# Reshaping a nanobody against a single-stranded DNA-binding protein

A phenylalanine on a β-strand offered a broad, nonpolar ring for a binder to settle against. It belonged to the target, the single-stranded DNA-binding protein of *Cellulosilyticum*, and shared the site with a histidine, tyrosines and small polar residues.

Target sequence: MNQVNLMGNVTRDLELKESATHHKYVQFVLAVNPIGSKDRSADFINMVAFGTQAERLSSYVQKGTKLAVSGHLASESYVNKDGAQRTSTNVVIETFELVGKNKSKVKEEAVEA

Starting nanobody (VHH) sequence: QVQLQESGGGLVQAGGSLRLSCAASGSTYGIGFRGWYRQAPGKQRELVAVIMLGVTEYADSVKGRFTISRDNAKNTVYLQMDSLRPEDTAVYYCNAETMGDSPRAYWGQGTQVTVSS

Predicted starting complex, target first:
Amino acid sequence: MNQVNLMGNVTRDLELKESATHHKYVQFVLAVNPIGSKDRSADFINMVAFGTQAERLSSYVQKGTKLAVSGHLASESYVNKDGAQRTSTNVVIETFELVGKNKSKVKEEAVEA
Amino acid sequence: QVQLQESGGGLVQAGGSLRLSCAASGSTYGIGFRGWYRQAPGKQRELVAVIMLGVTEYADSVKGRFTISRDNAKNTVYLQMDSLRPEDTAVYYCNAETMGDSPRAYWGQGTQVTVSS
């Protein structure tokens, strides 16, 4: 089982990007406060989304937007510009919800998933 | 730079199955997309399936019959093709594409799949 649930704030505006054959995606960083610890600074979690979710994120999300995210971890090994081998880990977004803005429509009591 | 090698093509009767493999060697830096495309004679190359860090998408013509998957330990991507039809006859190419500001695509040499009636 590989499942991640996170809530946090987007740290910068998103840019919808395309691969060489036009697969759509976004990459960004989510600032997440550790549960149960008010003394710690946020954890910064690498996020990626593809296709329809990338389009939706780029349309609804800006710097500071609070997201609730469900997805999975993806880990890739690579060689950086200097020739050193590195590993990067991303949360791949499967679903998301906006939290606390006009999109939440607090009076509507959004249906629970 | 990444190098891709397809295998598993061949001749199969309609209704049969094949599994294609695409092994990647060399640098995989920035690769976020692994996919299969196909090209029939006289037609343009078309997307069959893509896997993007565990997220999959399929062409409508193959949904429910083809499955893309990845074995990270072998750095190999598979295309399981079930319920094959004569119209699936084509050269199948695997591909790998980068994320980032200078997008690149890498392609294998292709493997022939022929589905007879």

Numbering is sequential along each chain and follows no antibody scheme. Every structure and every effect on binding described here was computed, and none was measured.

In the starting model, that phenylalanine, target F50, met binder F33 from the first binding loop (CDR1) and M52, L53 and V55 from CDR2. CDR3 lay along the target between K17 and Q27. Each trial applied one or two swaps to the current lead, the best design up to that point.

## Trial 1: E97D + D101S

The predicted outcome of E97D + D101S for engagement of the target was essentially no change. In CDR3, the shorter D97 kept the hydrogen bonds to target S19 and T21 but no longer reached the backbone of A20. S101 gave up a salt bridge to target K17. Either these losses mattered little or the swaps offset each other, and the starting design remained the current lead.

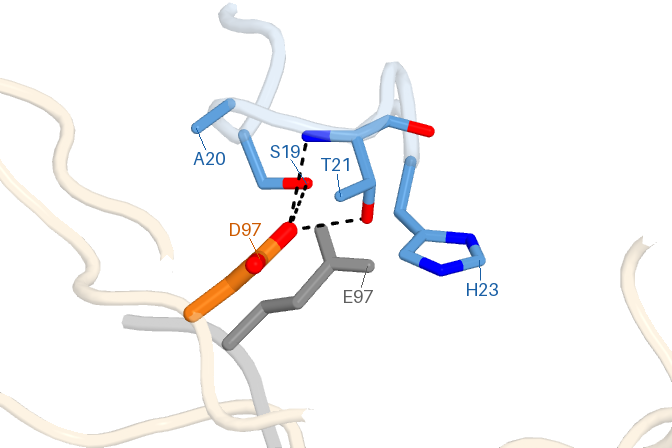
E97D beside target S19, A20, T21 and H23, with the old side chain gray, the new one orange and the target's residues blue. In every panel, a dashed line is a polar contact in that particular model; the text follows the consensus of the predictions, so the two can differ.

## Trial 2: V50L + P103S

Computed against the current lead, V50L + P103S came out flat for binding and was not kept. Leucine at CDR2 position 50 touched target H23, as valine had. In CDR3, serine traded proline's contact with target S19 and A20 for a hydrogen bond to the A20 backbone. Binder Y37 and L47 also lost some packing, with no evident net cost.

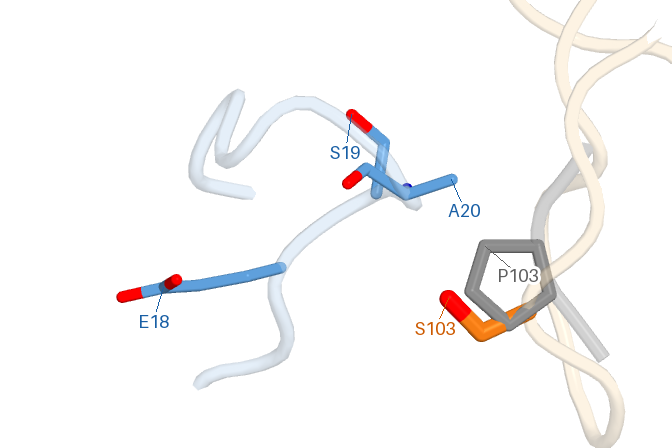
P103S beside target E18, S19 and A20.

## Trial 3: Y29E

In a word, the prediction for Y29E was better. The CDR1 tyrosine had rested only against target Y78. Glutamate kept that contact, added N80, formed a backbone-to-backbone hydrogen bond with V79 and bonded to the backbone of K81. No salt bridge appeared, so the benefit probably came from a closer fit of CDR1 along the target's main chain. Y29E was carried forward.

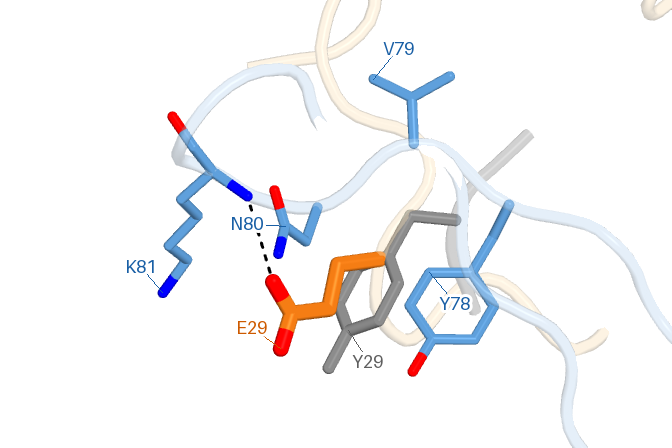
Y29E beside target Y78, V79, N80 and K81.

## Trial 4: F33L + M99Y

One would expect the F33L + M99Y variant to bind far more weakly than the current lead. Binder F33 had spanned target S19, H23, Y25 and F50, whereas leucine reached only H23. In CDR3, Y99 kept methionine's contact with target Y25 but lost Q27 and F50. Both swaps thinned the packing around the target's aromatic rings, so either could have been responsible. The pair was discarded.

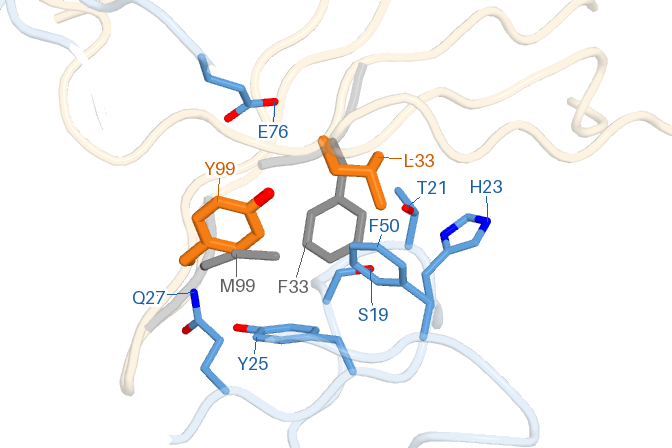
F33L + M99Y among target residues including S19, H23, Y25, Q27 and F50.

## Trial 5: T28L + V55G

For modelled engagement of the target, T28L + V55G was a large loss, and it was dropped. L28 leaned on target Y78, but the hydrogen bonds from binder positions 27 to 29 to the V79 backbone disappeared. In CDR2, glycine left no side chain at position 55 to cover target F50 and may also have loosened the loop. The trial could not separate these effects.

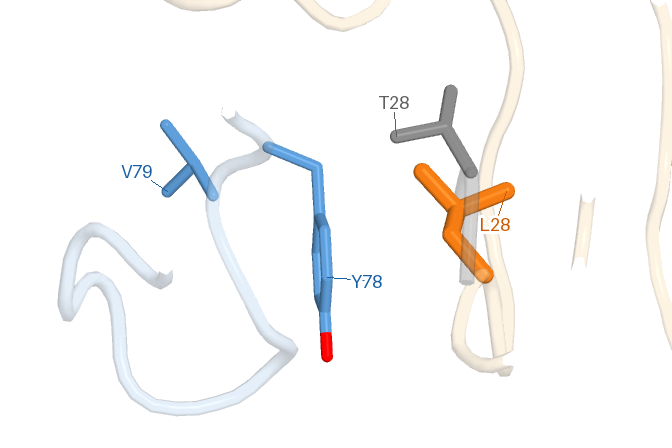
T28L beside target Y78 and V79.

## Trial 6: L53R + M99S

The computed comparison of L53R + M99S with the current lead was strongly negative for binding. Arginine stayed against target F50 and E76 and made a backbone hydrogen bond to H72, but lost leucine's contact with V48. The small S99 retained target Y25 while letting go of Q27 and F50. Replacing nonpolar side chains with polar ones plausibly left this patch poorly covered, and neither swap was kept.

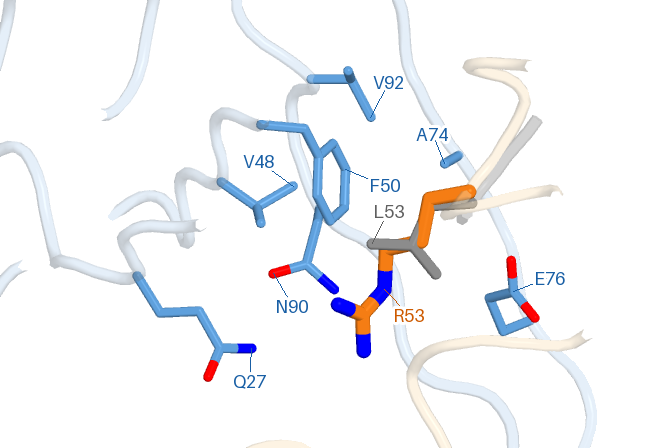
L53R among target residues including V48, F50 and E76.

## Trial 7: F33W + P103K

Summed up in a word, the forecast for F33W + P103K was worse. Both new side chains touched the same target residues as before: S19, H23, Y25 and F50 for W33, and S19 and A20 for K103. Elsewhere binder V55 lost target F50, while S27 and L53 gained contacts. The larger ring may have disturbed the fit, but the contacts gave no clear explanation. The current lead stood.

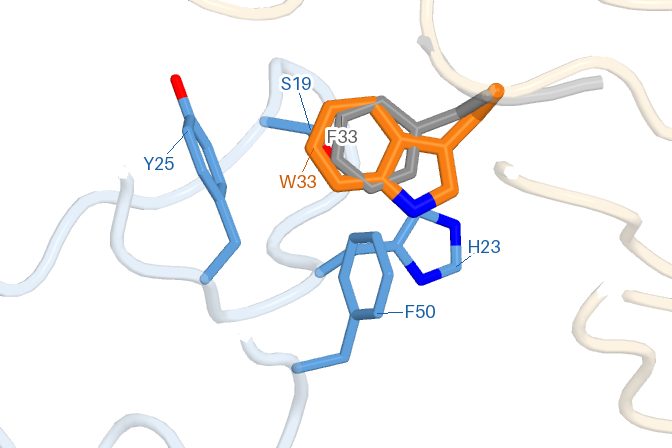
F33W beside target S19, H23, Y25 and F50.

## Trial 8: T28K

The T28K variant would be expected to bind about as tightly as the current lead, and it was not adopted. Lysine only grazed target S77 and Y78, and CDR1 lost its hydrogen bonds to the V79 and K81 backbones. Meanwhile binder L53 gained contact with target A74 and V92 and a backbone hydrogen bond to H72. These gains may have compensated; in any case, losing the CDR1 bonds did not always carry a net penalty.

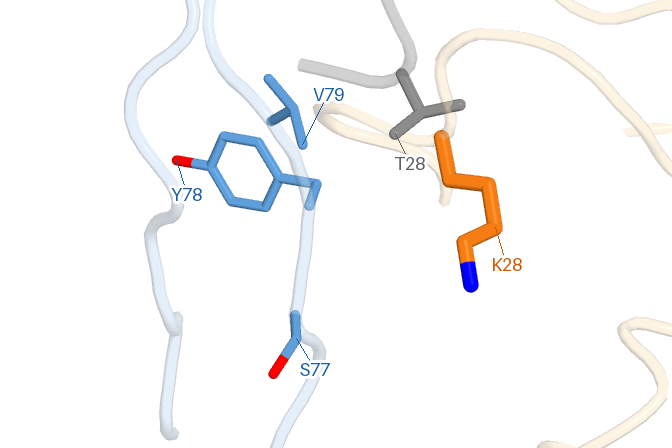
T28K beside target S77, Y78 and V79.

## Trial 9: E97D + R104V

The outcome of E97D + R104V for predicted engagement was an improvement, and both swaps joined Y29E in the current lead. D97 again held target S19 and T21 without the bond to the A20 backbone. Position 104 merely brushed target A20 as either arginine or valine, while binder L53 gained A74 and V92.

The contacts at the swapped positions did not explain the gain. Because E97D had been neutral alongside D101S, R104V might seem the cause, but neither swap was tested alone.

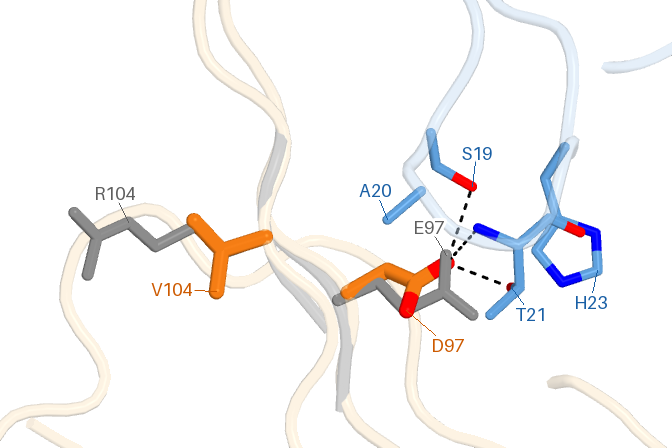
E97D + R104V beside target S19, A20, T21 and H23.

## Trial 10: T28R

Computed against the current lead, T28R was negative for binding and was set aside. Arginine made only glancing contact with target S77, and the CDR1 hydrogen bonds to V79 were lost. Binder L53 gained a backbone bond to target H72 but lost V48. Unlike in the lysine trial, L53 found no new packing to offset the damage, which may explain why similar swaps fared differently.

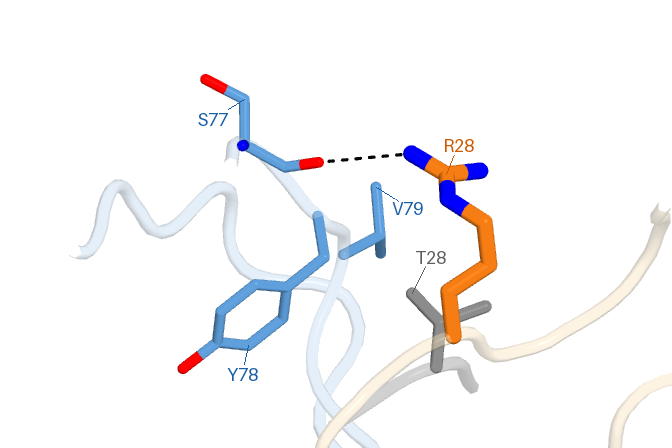
T28R beside target S77, Y78 and V79.

## Trial 11: F33Y

Put briefly, the prediction for F33Y was far worse. Tyrosine met target S19, H23, Y25 and F50 just as phenylalanine had, and the only contact lost was between binder M99 and target F50. That small change hardly explained so large an effect. One possibility is that the added hydroxyl fitted poorly, since burying a polar group without a hydrogen-bond partner is costly. F33 stayed.

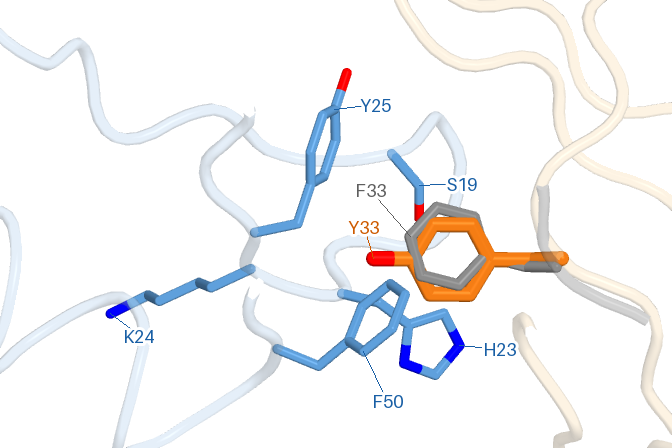
F33Y beside target S19, H23, K24, Y25 and F50.

## Trial 12: E29F + V55I

One would expect E29F + V55I to bind more weakly than the current lead. Like the original tyrosine, F29 touched only target Y78, and the CDR1 hydrogen bonds to V79 and K81 vanished. I55 kept target F50 and added H72 and V92. The return of an aromatic ring at position 29 was the likelier cause, given trial 3, although V55I was not tested separately. Both were discarded.

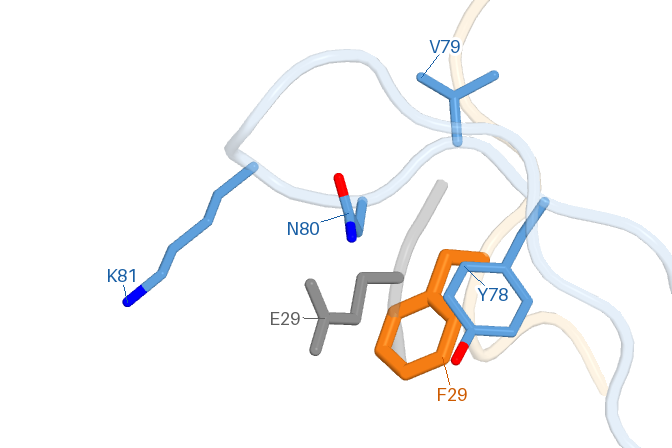
E29F beside target Y78, V79, N80 and K81.

## Trial 13: L53I + V55R

For modelled engagement of the target, L53I + V55R was an improvement, and the pair entered the current lead. I53 preserved contact with target V48, F50 and E76 while exchanging A74 and V92 for N90. R55 still lay against F50, as arginine's long, flat-ended side chain can against a ring.

Between the swaps, the backbone of binder G54 gained hydrogen bonds to target H72 and E76, although some framework contacts were lost. CDR2 may have settled into a better position, but the credit belonged to the pair.

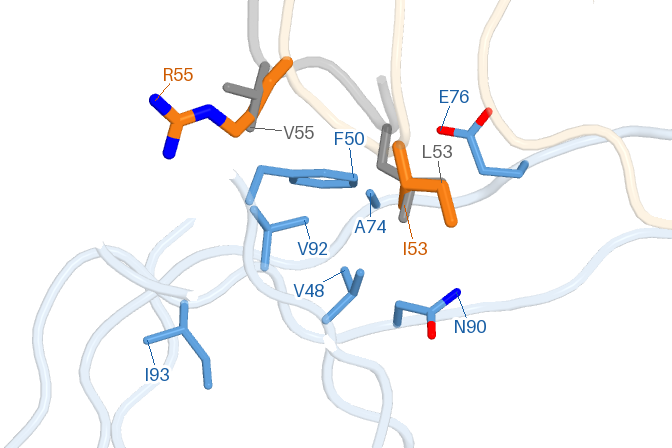
L53I + V55R among target residues including V48, F50, E76 and N90.

## Trial 14: D101Q

The computed comparison of D101Q with the current lead was flat for binding. Aspartate had formed a salt bridge with target K17 while sitting near the like-charged E15, and glutamine scarcely reached either. Removing an attraction and a repulsion together may have left the balance unchanged. D101 was retained.

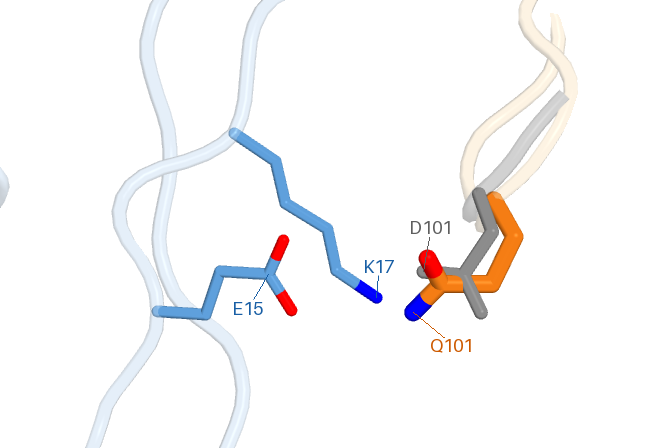
D101Q beside target E15 and K17.

## Trial 15: P103A

In a word, P103A was predicted to be neutral, and it was not carried forward. Alanine kept proline's contact with target A20 but lost S19. Binder D101 lost both its salt bridge to target K17 and its proximity to E15, while the G100 backbone gained a hydrogen bond to K17. This part of CDR3 appeared able to rearrange at little cost.

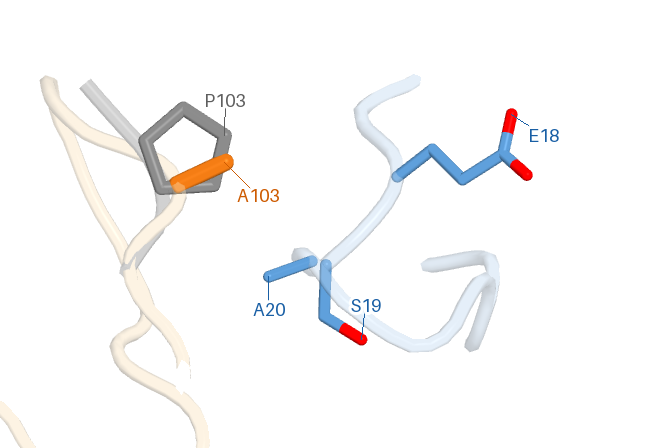
P103A beside target E18, S19 and A20.

## Trial 16: F33S + M52F

The F33S + M52F variant would be expected to bind much more weakly than the current lead, and it was rejected. Serine kept none of F33's contacts with target S19, H23, Y25 and F50. The new F52 reached target H23 as well as F50, but binder V50 lost H23. A ring supplied from CDR2 apparently could not replace the one removed from CDR1.

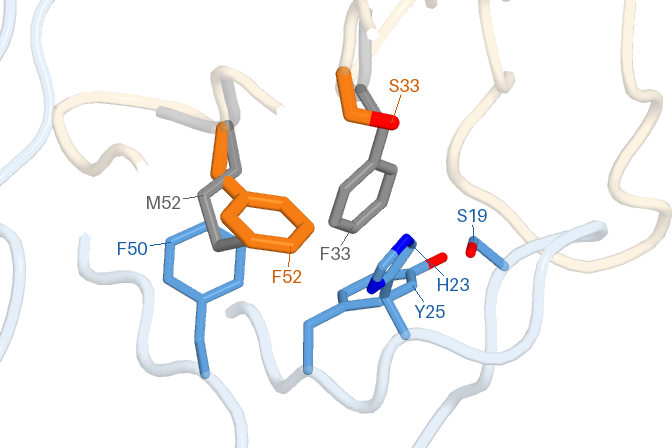
F33S + M52F beside target S19, H23, Y25 and F50.

## The final design: Y29E + L53I + V55R + E97D + R104V

The best design overall emerged from trial 13. It was predicted to bind far better than the starting nanobody, and its interface was modelled with confidence.

Final sequence: QVQLQESGGGLVQAGGSLRLSCAASGSTEGIGFRGWYRQAPGKQRELVAVIMIGRTEYADSVKGRFTISRDNAKNTVYLQMDSLRPEDTAVYYCNADTMGDSPVAYWGQGTQVTVSS

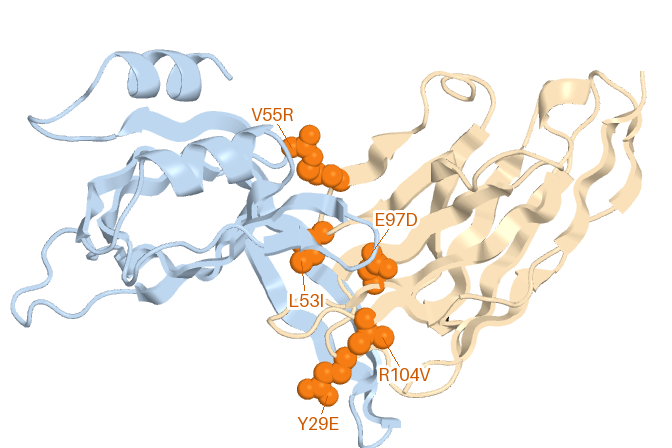
The whole final complex, with the target pale blue, the binder pale orange and the side chains that differ from the start as orange spheres.

## What this target wants from a binder

The predictions favored phenylalanine at binder position 33, set against target S19, H23, Y25 and F50. Every variant that replaced it fared worse, although only tyrosine was tested alone. Around target F50, they favored keeping M52 and M99 and pairing the branched, nonpolar I53 with R55. Arginine at 53, glycine at 55, and serine or tyrosine at 99 appeared only in pairs that did much worse.

Along target Y78 to K81, the models preferred glutamate to an aromatic ring at binder position 29. Threonine at 28 preserved the backbone hydrogen bonds there, whereas longer side chains broke them and never came out ahead.

In CDR3, the favored design placed an acidic side chain at 97 to hydrogen-bond with target S19 and T21, with aspartate and V104 succeeding together. Binder positions 101 and 103 tolerated modest swaps without predicted gain. Above all, the predictions argued against disturbing the close fit around the target's aromatic rings, even by a single hydroxyl.